# Minibinder substitutions against a TMV resistance protein N-like target

A tryptophan on a loop marks this site on the TMV resistance protein N-like from Myrtoideae. The rest of the surface combines largely hydrophobic strand residues with a helix bearing both nonpolar and charged side chains.

Target sequence: MASSSKPKKIYDVFLSFRGTDVRHNFVGHLYQALDRIGIYTFRDSEELKKGHNLSTLMKAIEESSIAIIVFSENYASSQWCLTEIAKIMECKEQKNITVLPVFYKVNPNEVRGGRNSYKIAMAEHESKFKKDSDKLKRWKEALLDAGNLSGWHLNDG

Starting minibinder, 88 residues: MKKKYPPFQFEPLTEEQKKILNPEVRSRLEAVMEEFNTVEINDEQFSKFYDEMREIGKLGLTVLEKVILIQLFIAVVMRYKENKEDNQ

Predicted structure:
Amino acid sequence: MASSSKPKKIYDVFLSFRGTDVRHNFVGHLYQALDRIGIYTFRDSEELKKGHNLSTLMKAIEESSIAIIVFSENYASSQWCLTEIAKIMECKEQKNITVLPVFYKVNPNEVRGGRNSYKIAMAEHESKFKKDSDKLKRWKEALLDAGNLSGWHLNDG
Amino acid sequence: MKKKYPPFQFEPLTEEQKKILNPEVRSRLEAVMEEFNTVEINDEQFSKFYDEMREIGKLGLTVLEKVILIQLFIAVVMRYKENKEDNQ
């Protein structure tokens, strides 16, 4: 069949975030509120810490209508988060998901340009993955593309 | 010095959006968007926005309607948090 075979959508929202930065403040409140207004949300990272859950993570992204990505100081230090954003942006390229970035106390330039904590995180990943240049390239491209999207920005302070 | 962003405001829904949205959902979303564009969000206003968006969520929304509702909700939360930080 050449036409309209689309992935089944189970979740309204896939929520991608760095738990150590935002779980018990911004994201905790956002998740609770989304749930209470009837938005079925997959909340990532703290529930999928083991490597054997990677396929479940990829499926959840494919089965979500919307991805909310909360960029924070240590987002890029997490290989989990980088794997998520690479998949999210792949799905966006296929027009299979709507992406809503939130820049939580980080400048979009830091995300797309690899500055400050994002520079340090990516340098550490490059040191670890010297022979896997495709993975690093996909992560960098995902950050660049997502950092260029219009999104919600908490004022710097 | 600090770089300022202009306050976010919702644009009116396009004619295409108006055609495909459920009329009751559209009317209620438009009212919330208009109020967001004109009202400061203190604790009382945040509670009122939240309650209305919750009631909208009960109407059995399409994907497009959910996207609009979620964008609106994120805007409300972000403005509310920004106001709380400014008042500290």

All structures and binding effects here come from a model's assessment of the interface, and none is measured.

At the start, binder helix 4 supplies most of the contacts, including packing against that tryptophan, target W152. Binder helix 3 meets target A33, R36 and I37.

## I to W at position 70

This variant is predicted to bind far more weakly than the start. Binder I70, on helix 4, rests against target L34 and I39, and with tryptophan there the binder cannot be placed reliably. The indole is probably too large for the space, and isoleucine stays.

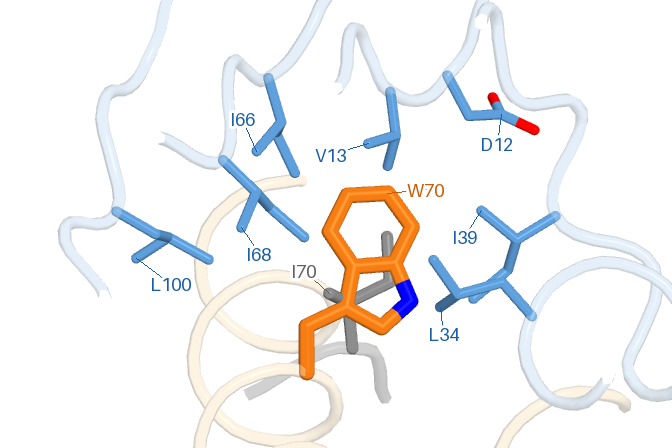
I to W at position 70, with the old side chain gray, the new one orange and target residues including L34, I39 and L100 blue. In every panel, a dashed line is a polar contact in that particular model; the discussion ignores those that don't recur across predictions.

## I to M at position 74 and E to H at position 82

Predicted affinity is essentially unchanged. On helix 4, M74 keeps isoleucine's contact with target W152 and also reaches target F26 and L30. Binder E82 only grazes target L154, and histidine finds no lasting partner. Neither substitution is kept.

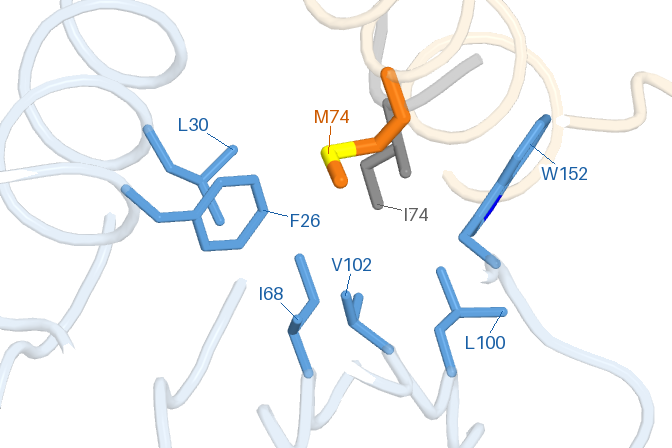
I to M at position 74, shown with target F26, L30 and W152.

## I to M at position 74 alone

By itself, methionine scores level with the start. It touches only target W152, as isoleucine does, so its wider reach in the previous variant is not consistent. Either hydrophobic side chain seems adequate, and I74 remains.

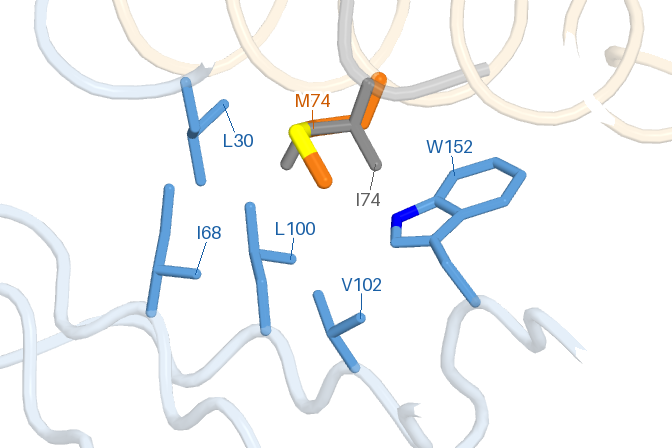
I to M at position 74, shown with target L30, V102 and W152.

## L to I at position 69 and E to K at position 82

This helix 4 pair is predicted to be harmless. Both isomers at 69 lie against target I37, while K82 has no steady partner, which may explain why reversing the charge matters little. Binder Y50 loses target I37 and binder K66 loses target I39, without evident cost. The working design is still the start.

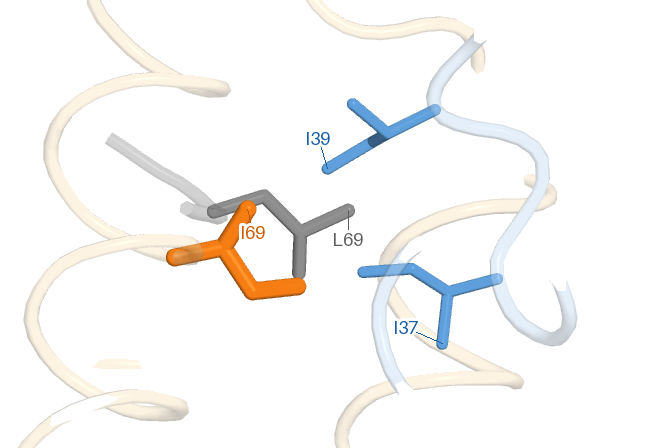
L to I at position 69, beside target I37 and I39.

## V to L at position 67 and M to Q at position 78

The variant scores about the same as the working design. On helix 4, L67 keeps target I66 but loses T98, and Q78 keeps target L154 but gives up F26 and V102. Binder V63 picks up target I66, while binder F73 leaves target I37. A neutral polar residue thus appears tolerable at 78, but neither change is carried forward.

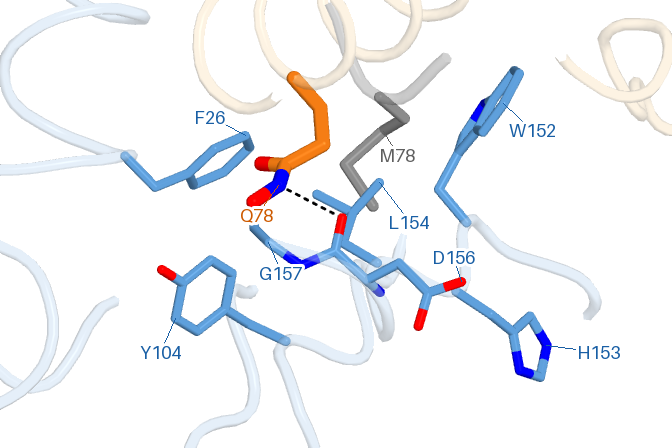
M to Q at position 78, with target F26, W152 and L154.

## Y to K at position 5

Predicted binding hardly moves. Binder Y5 sits in a loop and merely brushes target N155, and lysine makes no persistent contact. The position looks peripheral, and tyrosine is retained.

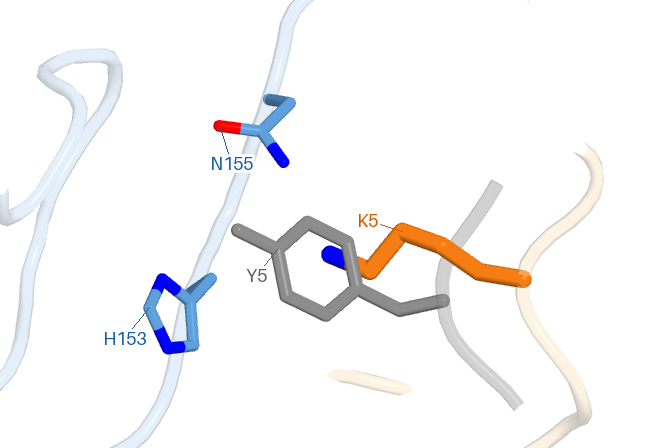
Y to K at position 5, near target H153 and N155.

## I to M at position 70

Predicted affinity falls. Where isoleucine fits against target L34 and I39, methionine leaves the model without a dependable binding arrangement. Taken with the tryptophan result, this suggests that hydrophobicity is insufficient and that a compact, branched shape matters. The working design keeps I70.

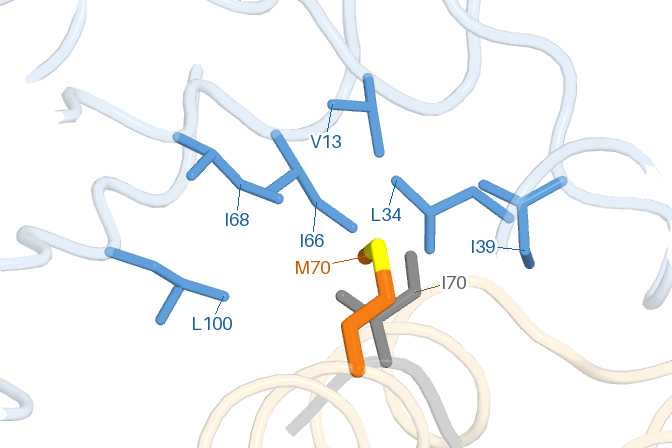
I to M at position 70, among target L34, I39, I68 and L100.

## K to V at position 66 and E to Q at position 85

The pair scores on a par with the working design. It removes two helix 4 salt bridges, binder K66 to target D12 and binder E85 to target K105. However, the binder docks differently, with V66 against target F26 and L154 and Q85 skimming target K6. The tie therefore says little about what those bridges contribute in the original orientation, and the variant is set aside.

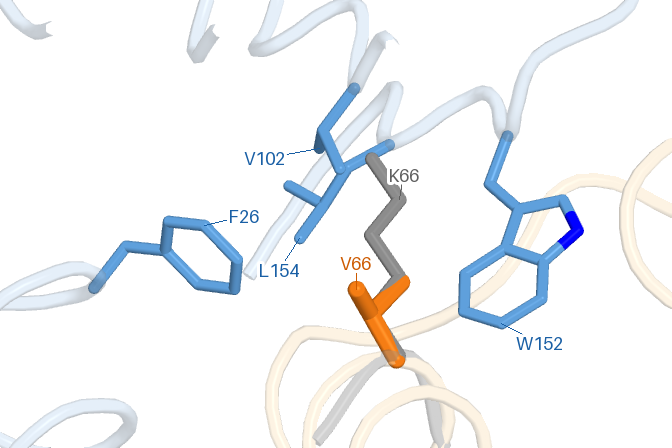
K to V at position 66, with the old binder superposed on the new pose, near target F26, W152 and L154.

## V to A at position 67 and M to K at position 78

This is a poorer predicted binder. Binder V67 ordinarily contacts target I66 and T98, and M78 contacts target F26, V102 and L154, but the variant has no trustworthy placement to compare. A charge among the nonpolar neighbours of 78 could be costly, as could lost packing at 67. This variant cannot separate the two, and it is dropped.

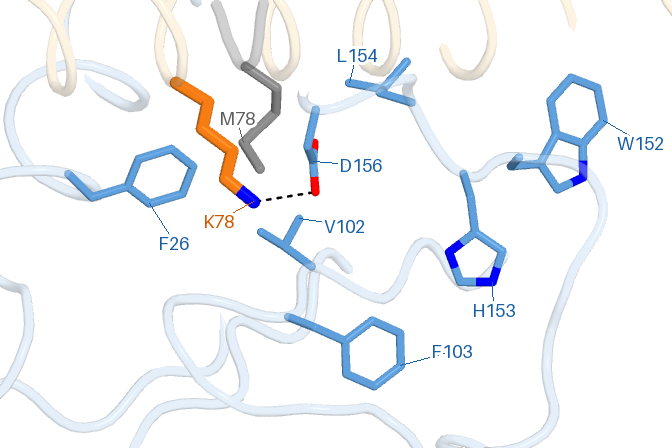
M to K at position 78, with target F26, V102 and L154.

## Y to E at position 50 and Q to F at position 71

Together these are predicted to be harmful. On helix 3, E50 trades tyrosine's packing against target A33, R36 and I37 for a salt bridge to R36. On helix 4, F71 keeps target L100 and adds W152, which binder A75 loses. Binder M53 gains target I37, and binder K66 loses target I39. The new contacts may not repay the lost packing, though neither substitution can be blamed individually. Neither is kept.

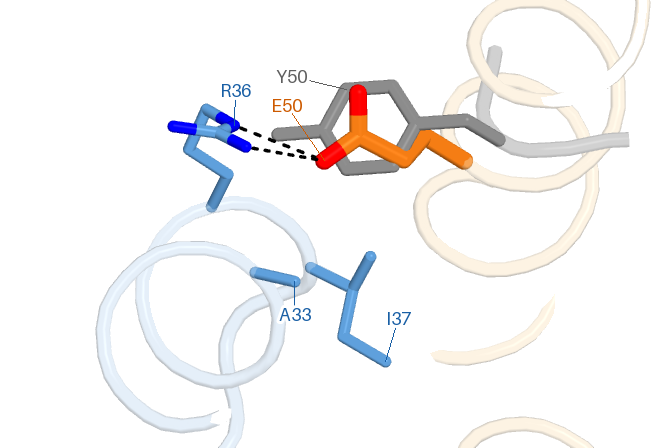
Y to E at position 50, facing target A33, R36 and I37.

## Y to L at position 50

With leucine, the binder is predicted to bind more tightly. L50 lies against target A33 and R36, binder D51 gains a salt bridge to that arginine, and binder V77 reaches target H29. Against this, binder R54 comes near the like charge of target R36, and binder F8 and L69 lose target W152 and I37, respectively. A smaller nonpolar side chain plausibly lets helix 3 settle while preserving packing that glutamate lacks. This becomes the working design.

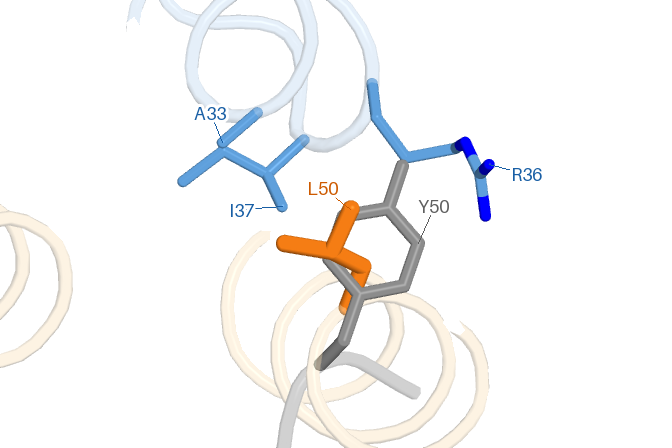
Y to L at position 50, facing target A33, R36 and I37.

## N to R at position 22 and F to A at position 73

Predicted affinity rises over the L50 design. Position 22, in a binder loop, has no stable target contact before or after. On helix 4, F73 by now contacts only target I37, which alanine scarcely reaches. Binder M53 takes up I37, while binder M78 and E82 lose target H153 and L154, respectively. Removing the ring may make room for M53, but the contacts do not clearly explain the gain. Both substitutions join the working design.

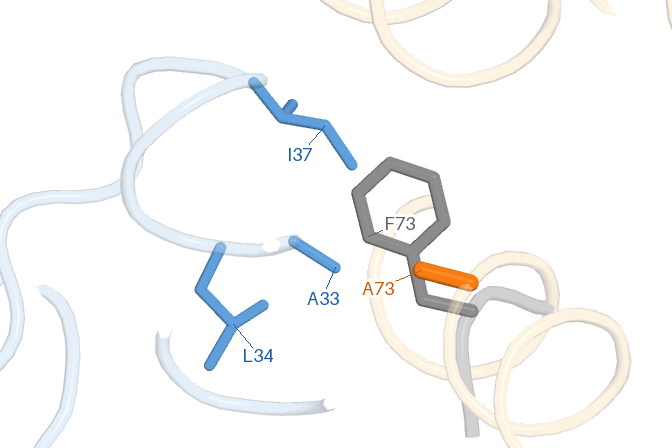
F to A at position 73, beside target A33, L34 and I37.

## V to L at position 63

The substitution is predicted to be neutral. Either side chain on helix 4 meets target S65 and I66. The binder shifts, bringing its L50 to target Q32 and its I74 to target L30, so the extra bulk seems to be accommodated without benefit. Valine stays.

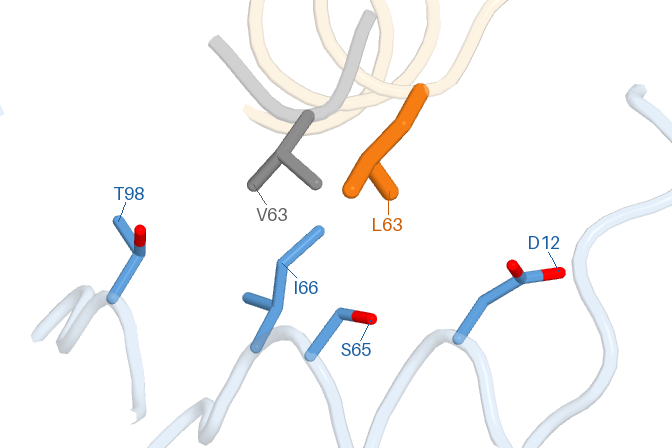
V to L at position 63, with target D12, S65, I66 and T98.

## L to F at position 50 and K to Q at position 66

This variant scores far below the working design. Beforehand, binder L50 covers target A33, R36 and I37, and binder K66 lies along target I39 and pairs with D12. Afterwards, no convincing complex emerges. Restoring an aromatic ring may crowd helix 3, and glutamine cannot form the salt bridge, but their shares of the loss are unknown. L50 and K66 remain.

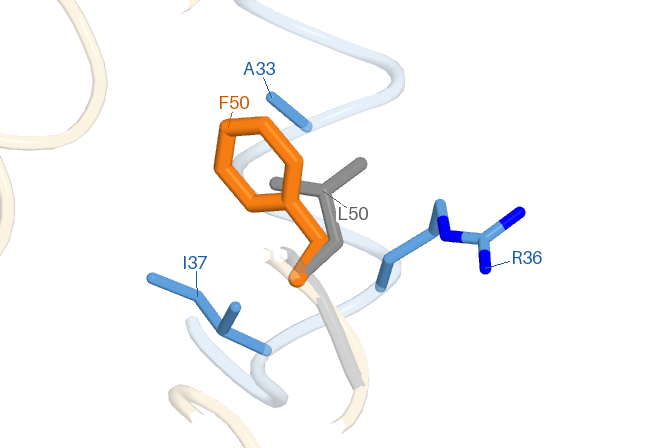
L to F at position 50, facing target A33, R36 and I37.

## G to K at position 57 and V to A at position 67

The result is a better predicted binder. Glycine on helix 3 has no regular target contact, whereas K57 extends across target I37, G38 and I39 and hydrogen bonds to the G38 backbone. On helix 4, A67 contacts target L100 in place of I66 and T98, and binder K81 exchanges target N25 for H29.

The new lysine contacts offer a plausible explanation, although no variant isolates them. Alanine at 67 is acceptable here, which hints that K78 was the liability in their earlier pairing. K57 and A67 are both carried forward.

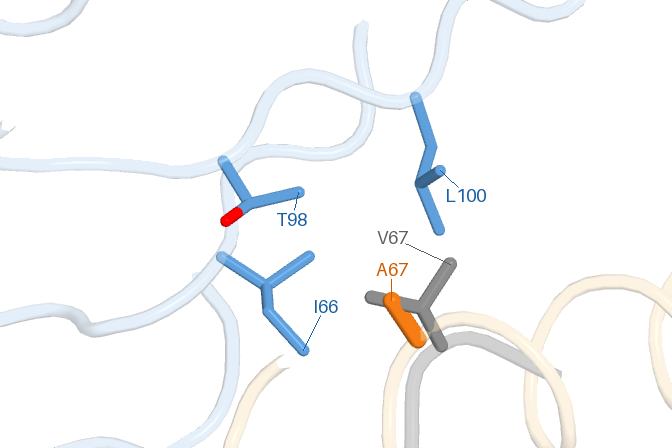
V to A at position 67, with target I66, T98 and L100.

## The final design

The best design overall carries R22, L50, K57, A67 and A73, and is predicted to bind far more tightly than the start.

Final sequence: MKKKYPPFQFEPLTEEQKKILRPEVRSRLEAVMEEFNTVEINDEQFSKFLDEMREIKKLGLTVLEKAILIQLAIAVVMRYKENKEDNQ

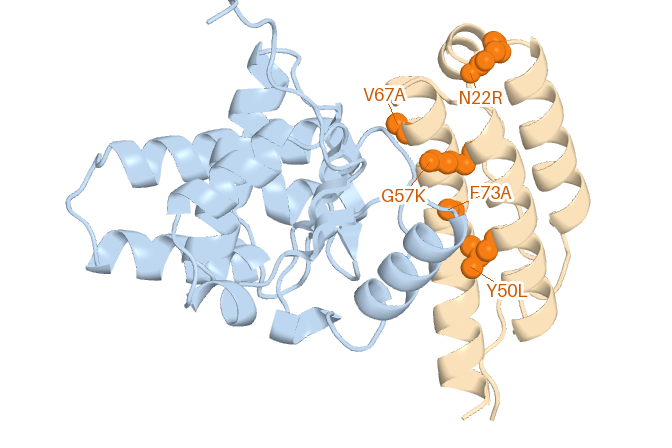
The whole final complex, with the target pale blue, the binder pale orange and side chains that differ from the start as orange spheres.

## What this target wants from a binder

The predictions favor a largely nonpolar face on helix 4. In the confidently modelled final interface, binder I70 sits against target L34, I39 and L100, and binder I74 meets target V102. Binder V77 and M78 gather around target F26. Polar contacts flank this stretch, with binder K66 pairing with target D12 and binder K81 hydrogen bonding to target Y104.

On helix 3, the favored arrangement is a medium aliphatic residue at 50, an acid at 51 for target R36, and a lysine at 57 reaching the target backbone. Binder L50, M53, R54, K57 and L69 surround target I37, and in this setting alanine suffices at binder positions 67 and 73.

The predictions argue against tryptophan or methionine at binder position 70. More tentatively, because the evidence comes from paired substitutions, they disfavor glutamate or phenylalanine at 50, glutamine at 66, phenylalanine at 71 and lysine at 78.